The target is a plasmid stabilization system protein from Hyphomicrobiales: MKYTVLFSDDAEEDVAELLEYLVPAAGEKVAKRYVDRLIDYCYSFETFPERGVFSNKRPGLRLVGYRRKATIAFQVKGDVVVIARIFHRGRNIDFGDASSDLD

The starting binder is a 125-residue nanobody: EVQLVESGGRLVRTGGSLRLSCAASGYTFSLYAMGWFRQAPGKEREVVAAISPLGLNTWYADSVKGRFTISRDNAKNTVYLQMNSLKPEDTAVYYCARLAQRRSDMTPPEEYGYWGQGTQVTVSS

In silico complex, binder last:
């Protein structure tokens, strides 16, 4: 079965913020390559999306790590995988935003 | 200063295809959503399509869904509009615009003045 992978508004903003964080730390070329590969990994959830562990904070939300620097929060809803948030290593996982919770 | 330059508009027949380009400079292109808008003679400018900053999400007016595709190449600071199955009612000047931040409301940034000069698309019957 092949799922449709969608990014929430919050998840795309998380990726943009991650890129802005990584450029001064690792340089633009390395940062863009890392972010591009992270995005590709998220799209790979179109097959076998049942990865990671369930969050105990929100029903149906799964968490999976990426290269020890990022945590991807996502849900499988029917034939859709919704990438809900992407958290950087050392950043608190925050589920308190009511608009983000509804995505 | 922000500069947006549209190109690729021309005369095409009904059912034809056309690709518009918009070259952006003067800002960090990958931080902003981009949109295509159009204005037919005697009508108000309307939204056609928008794309999120990293290209992960797209939005279309109902009148163009399934026929038009917006895309972007952040390495080239360029946003595109592929227009297929063109109709006479698609005749307009097409403008690209830098949107505020998010794709969610498709609100034109008229107060911020980040519009290109436009490119004319004419679809003959």
């Amino acid at each position: 079965m092949k799922y449709t992978v969608l990014f929430s508004d919050d998840a795309e903003e998380d990726v943009a913020e991650l890129l802005e964080y990584l450029v001064p730390a690792a340089g633009e070329k390395v940062a863009k390559r890392y972010v591009d590969r992270l995005i590709d990994y998220c799209y790979s959830f179109e097959t076998f999306p049942e990865r990671g562990v369930f969050s105990n904070k929100r029903p149906g939300l799964r968490l999976v790590g990426y290269r020890r620097k990022a945590t991807i929060a996502f849900q499988v809803k029917g034939d859709v995988v919704v990438i809900a948030r992407i958290f950087h290593r050392g950043r608190n996982i925050d589920f308190g935003d009511a608009s983000s919770d509804l995505d | 200063e922000v500069q947006l330059v549209e190109s690729g508009g021309r005369l095409v027949r009904t059912g034809g295809s056309l690709r518009l380009s918009c070259a952006a400079s003067g800002y960090t292109f990958s931080l902003y959503a981009m949109g295509w808008f159009r204005q037919a003679p005697g009508k108000e400018r309307e939204v056609v399509a928008a794309i999120s900053p990293l290209g992960l999400n797209t939005w279309y007016a109902d009148s163009v869904k399934g026929r038009f595709t917006i895309s972007r190449d952040n390495a080239k600071n360029t946003v595109y509009l592929q227009m297929n199955s063109l109709k006479p009612e698609d005749t307009a000047v097409y403008y690209c615009a830098r949107l505020a931040q998010r794709r969610s409301d498709m609100t034109p940034p008229e107060e911020y003045g980040y519009w290109g000069q436009g490119t004319q698309v004419t679809v003959s019957s």

The site centres on an acidic target helix running from D9 to E20, with F7, S8, I39, Y43 and R85 nearby. Numbering is sequential along each chain and follows no antibody scheme. Every structure and effect described here comes from computational prediction, not measurement. Each step alters the best design so far, the reference, and is compared with it.

Would you call F29→D + Y32→R + S52→Y beneficial, detrimental or neutral? Highly beneficial, by prediction. The starting nanobody cannot be placed reliably, but now R32 in CDR1 forms a salt bridge with target E20, while Y52 in CDR2 hydrogen-bonds to target D9 and lies against D9, E12 and E13. Binder D29 makes no lasting contact. A positive charge and a broad ring plausibly suit this acidic helix, though no substitution is tested alone. All three are carried forward.

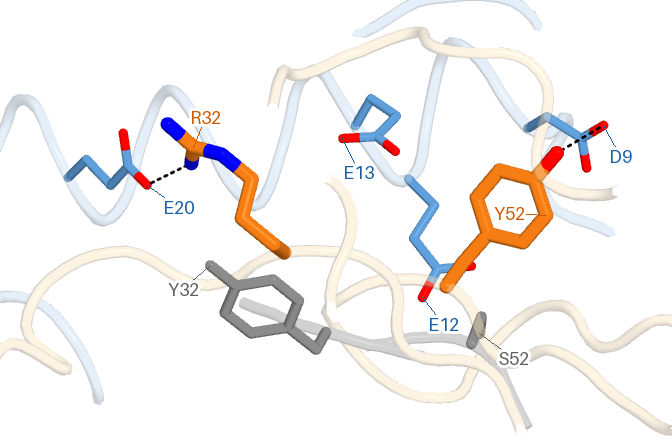
S52→Y and Y32→R are shown with old side chains in gray, new ones in orange, and target D9, E12, E13 and E20 in blue. Throughout, dashed lines are the polar contacts of just the one model drawn; some don't hold up in repeat predictions, and the text doesn't count them.

Does T28→I + Y52→S + R102→I weaken or strengthen the grip? It greatly weakens the predicted grip, leaving no dependable pose. The ring at 52 goes, as does a CDR3 arginine that pairs with target D14 and E17. Either loss could matter; binder T28 has no steady contact to lose.

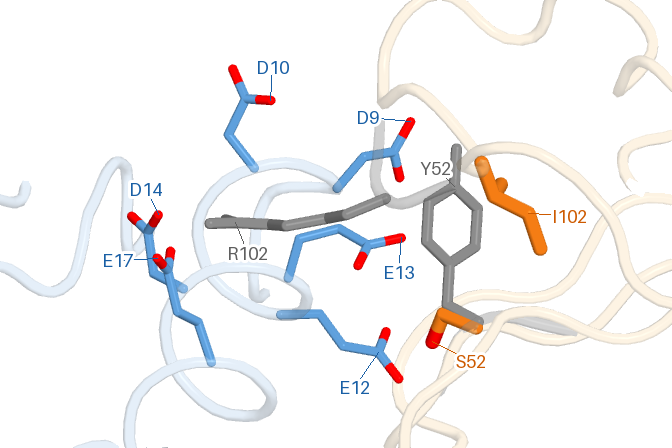
R102→I and Y52→S are laid onto the reference pose beside target D9, D10, E12, E13, D14 and E17.

With L56→I, does the binder become less sticky? No, it is modelled as about equally sticky. Either side chain in this CDR2 position rests on target F7 and E12, and the backbone bond to E12 survives. Some packing appears elsewhere, while binder N57 loses its bond to target S8. The reference keeps leucine.

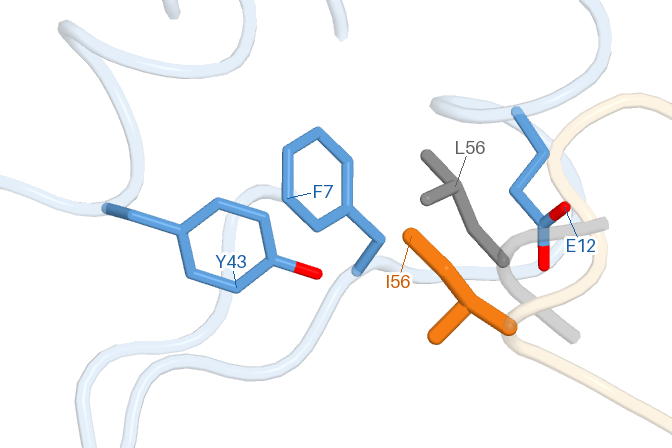
L56→I is shown with target F7, E12 and Y43.

Does N57→D improve binding, or is it a liability? It is a severe predicted liability, and the binder's placement becomes uncertain. N57 in CDR2 hydrogen-bonds to target E12 and the backbone of F7 and S8. Aspartate's side chain cannot donate such bonds, and its charge probably repels E12.

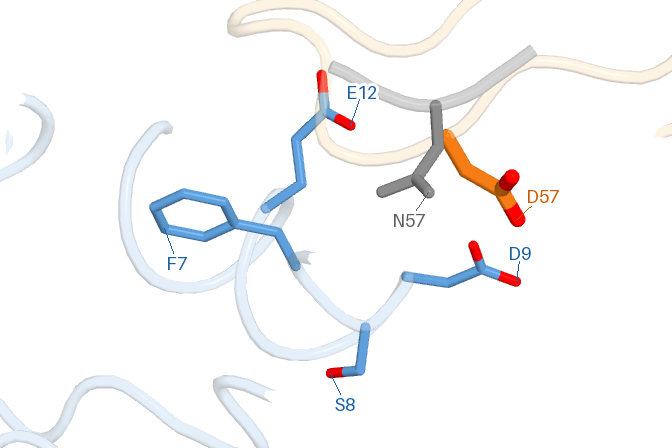
N57→D is overlaid on the reference pose near target F7, S8, D9 and E12.

True or false: P109→E costs the binder some binding? False; it gains predicted binding and becomes the reference. Neither residue at this CDR3 position steadily touches the target. Binder R102, however, shifts from target D10, D14 and its E17 salt bridge toward A16 and E20, while binder R103 takes over the bond to the D10 backbone. Replacing proline may let the loop settle differently.

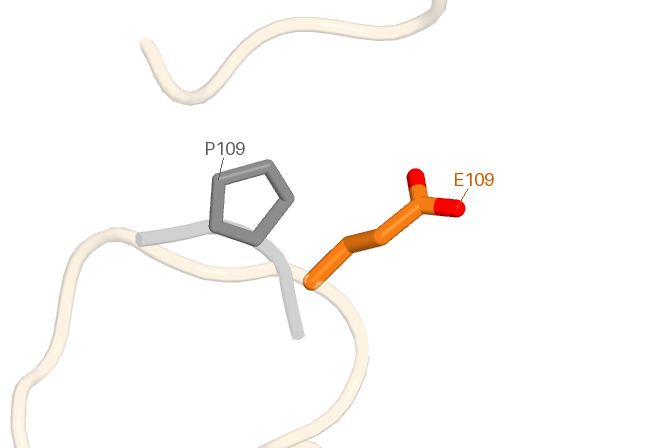
P109→E is shown with no target residue close enough to draw.

Does Y52→W + L54→R + G55→A show enhanced affinity over the reference? No, predicted affinity is sharply diminished, with no convincing pose. Binder L54 and G55 both bond to target E12 through their backbones, and L54 also leans on target V15. Arginine may fit that nonpolar contact poorly, or alanine may strain the turn, but the three effects cannot be separated.

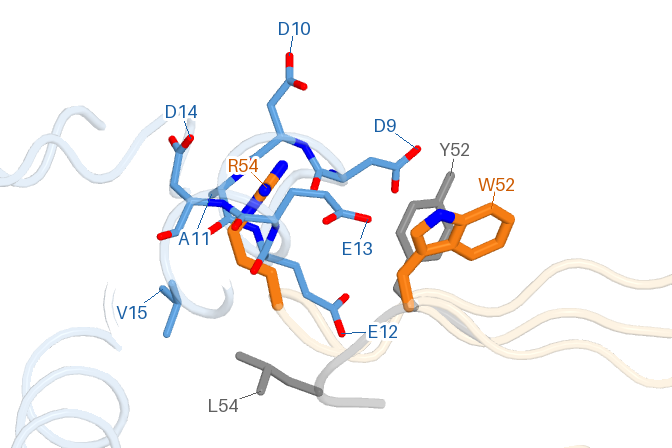
L54→R and Y52→W are placed on the reference pose beside target D9 through V15.

Which word fits R32→N + R102→H + R103→N: beneficial, detrimental or neutral? Strongly detrimental, as computed. The three arginines form salt bridges across target D10, E13, D14, E17 and E20. Binder H102 and N103 hydrogen-bond to target E20 and E17 respectively, and binder N32 only grazes E20. Largely neutral groups seem a poor replacement for positive charge here.

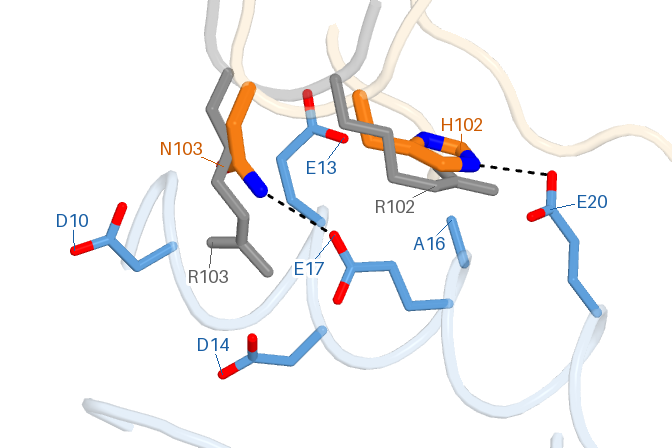
R102→H and R103→N appear with target D10, E13, D14, A16, E17 and E20.

Would you expect Y52→W + M106→I to loosen or tighten the grip? It tightens the modelled grip, and both substitutions are kept. W52 gives up tyrosine's hydrogen bond to target D9 but covers E13 as well as D9 and E12, and binder L54 now reaches target A16. Position 106 in CDR3 has no steady contact either way. The larger ring is a plausible cause, though it is not isolated.

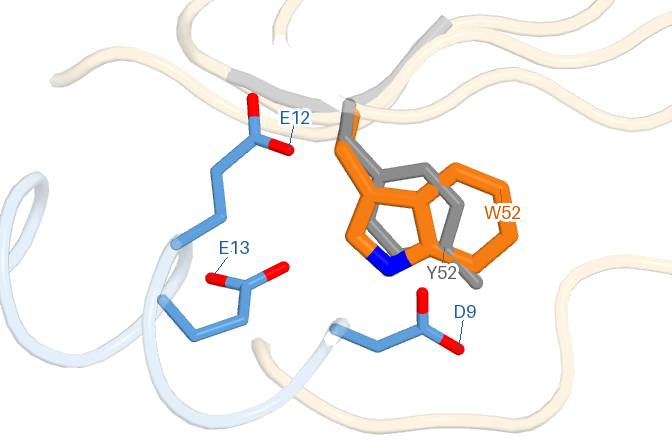
Y52→W is shown against target D9, E12 and E13.

Is the binder less sticky with L56→V + R103→K? Yes, it is predicted to be less sticky. Valine retains the contacts with target F7 and E12. Lysine, though, merely brushes target E13, where arginine bridges to D10, D14 and E17. Charge alone may not replace arginine's broad, branched tip, although the smaller valine could also contribute.

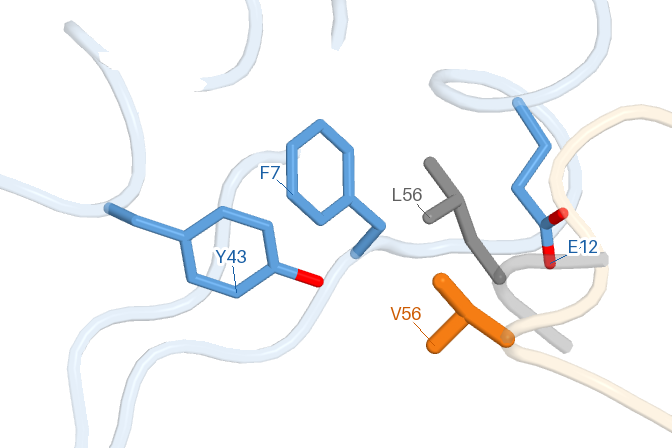
L56→V appears beside target F7, E12 and Y43.

Is L31→F + N57→D + R103→K an improvement or a liability? A major liability in the prediction, which finds no trustworthy pose. L31 in CDR1 hardly meets target L19, whereas binder N57 and R103 are closely engaged. Since N57→D alone unsettles an earlier reference, it may suffice to explain this result.

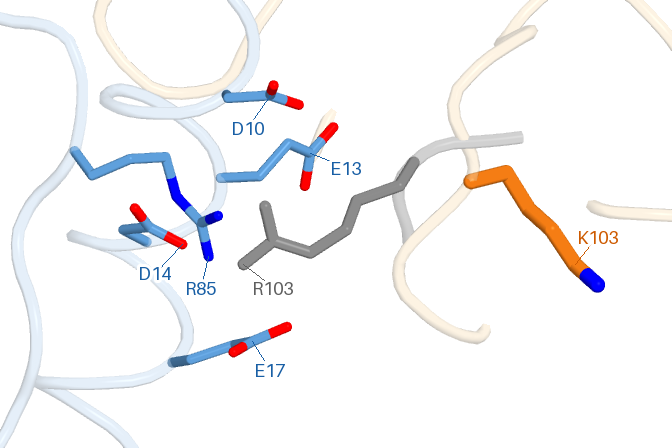
R103→K is shown with target D10, E13, D14, E17 and R85.

Is it true that L56→S costs some binding? True, much of the predicted binding is lost. Serine keeps the backbone bond and contact with target E12 but no longer reaches F7, and contacts shift at binder L54, N57 and R102. Nonpolar cover for the target's F7 ring appears important.

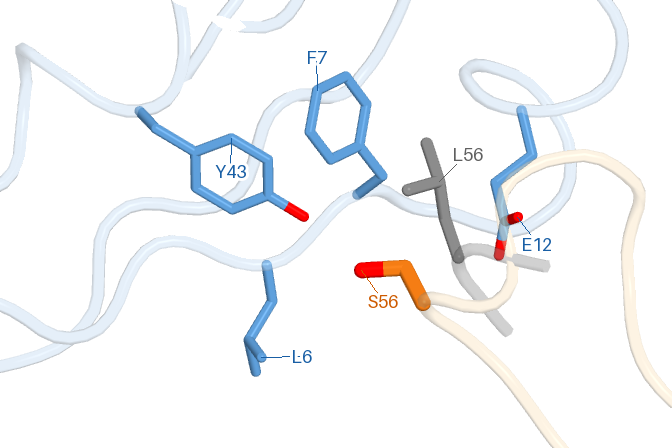
L56→S is drawn with target L6, F7, E12 and Y43.

Does S30→H enhance affinity relative to the reference? No, computed affinity is diminished. In CDR1, histidine keeps serine's contact with target E20 and adds a hydrogen bond. Yet binder R103 loses its hold on target D10 and its packing against E13, so the local gain may come at the expense of CDR3.

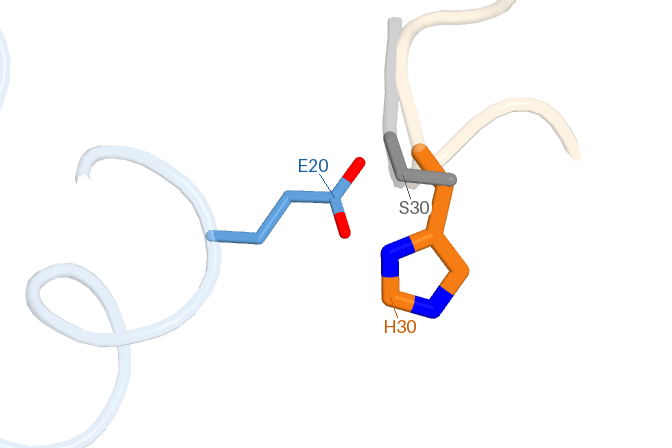
S30→H is shown next to target E20.

Beneficial, detrimental or neutral: where does P53→N + L56→I + R103→S belong? It is predicted to be very detrimental. Serine at 103 gives up the salt bridges to target D10, D14 and E17. N53 in CDR2 still touches target E13 and A16 but lacks proline's contact with E12, while binder I56 keeps leucine's partners. The missing arginine is a likely contributor, though its share is unknown.

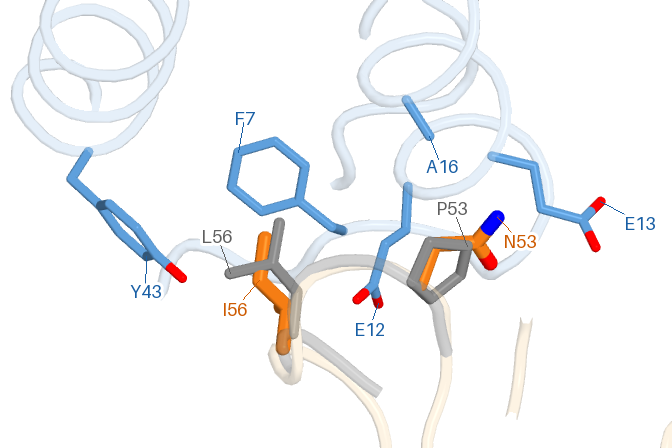
L56→I and P53→N appear with target F7, E12, E13, A16 and Y43.

Is the grip weaker or stronger after R32→Y + W52→S? Far weaker, as modelled. Both positions return to their starting residues. Y32 cannot keep the salt bridge to target E20, and S52 bonds to target E12 but leaves D9 and E13 uncovered. Binder N57 also loses some hydrogen bonds. This supports the pair's importance without ranking the two.

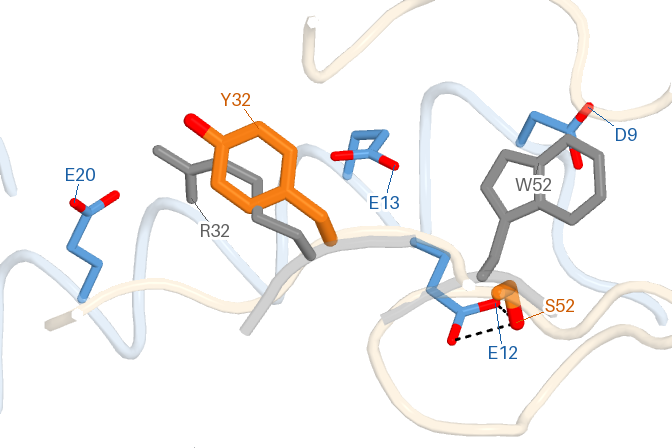
W52→S and R32→Y are shown with target D9, E12, E13 and E20.

Does S30→T make the binder less sticky? No, it is expected to be about as sticky. Threonine sits against target E20 as serine does, and its extra methyl group brings no new contact. The reference keeps serine.

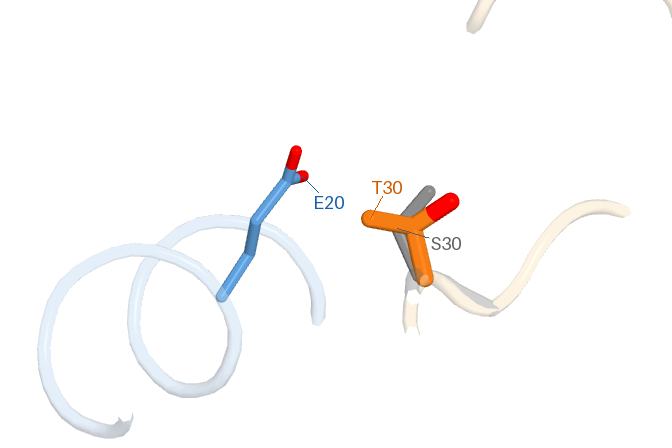
S30→T appears beside target E20.

Does W52→R + L54→R + N57→H help binding or hinder it? It badly hinders predicted binding, and no reliable pose emerges. Together these substitutions replace the ring over target D9, E12 and E13, the leucine against V15 and A16, and the amide bonded to the target backbone. Added positive charge apparently cannot make up for the close fit of CDR2.

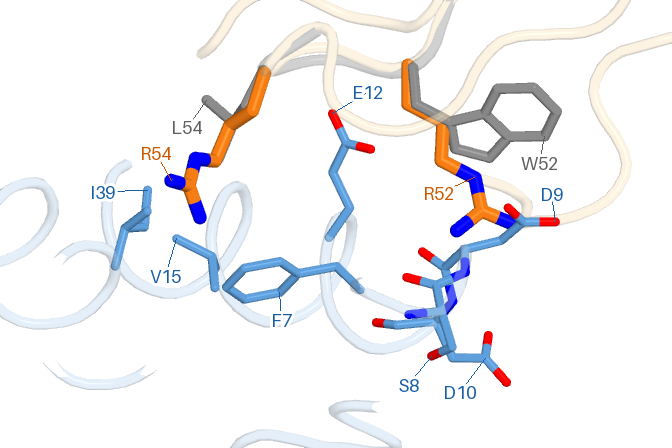
L54→R and W52→R are laid onto the reference pose near target F7, S8, D9, D10, E12, V15 and I39.

True or false: L56→I, made on the present reference, costs some binding? True, predicted binding falls. Contacts with target F7 and E12 persist, but binder N57 trades its bond to target S8 for one to D9, and binder R103 releases target D10. The same substitution is neutral earlier, so tolerance for isoleucine's shape seems to depend on the rest of the binder.

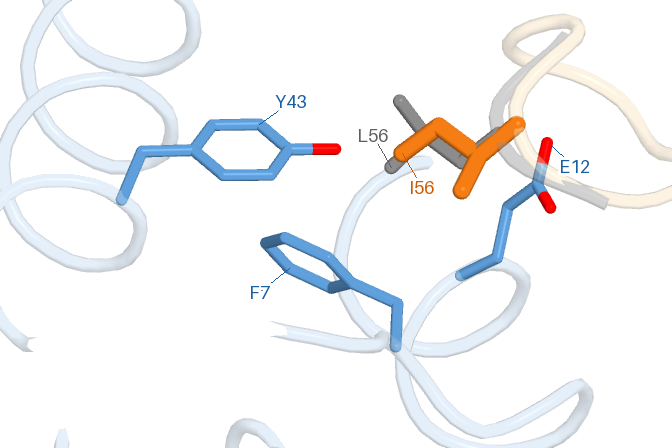
L56→I is shown near target F7, E12 and Y43.

The best design carries F29→D + Y32→R + S52→W + M106→I + P109→E, has a confidently modelled interface, and is predicted to bind far better than the start: EVQLVESGGRLVRTGGSLRLSCAASGYTDSLRAMGWFRQAPGKEREVVAAIWPLGLNTWYADSVKGRFTISRDNAKNTVYLQMNSLKPEDTAVYYCARLAQRRSDITPEEEYGYWGQGTQVTVSS

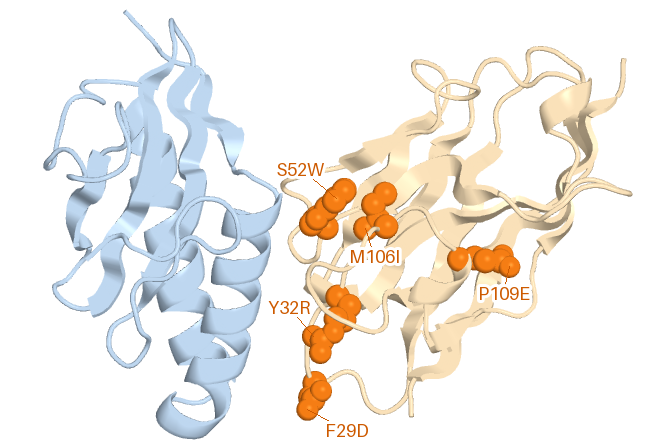
The whole complex shows the target in pale blue, the binder in pale orange, and side chains that differ from the start as orange spheres.

What, then, does this target want from a binder? The predictions favor a snug CDR2 whose backbone, from 54 to 57, hydrogen-bonds to target E12. That loop does best with a large aromatic at 52, leucine at 56 against target F7, and asparagine at 57 to bond with the target backbone. Binder P53, L54 and G55 are worth keeping, though they are changed only alongside other positions.

Around this core, the predictions favor arginines at binder 32, 102 and 103 to meet the acidic helix, and a small serine or threonine at 30. Glutamate at 109 helps without steady contact, while the separate contributions of binder D29 and I106 are unknown. They disfavor an acid at 57, serine at 56, histidine at 30, and combinations that shrink 52, replace the arginines (even with lysine at 103) or put arginine into the packed positions of CDR2.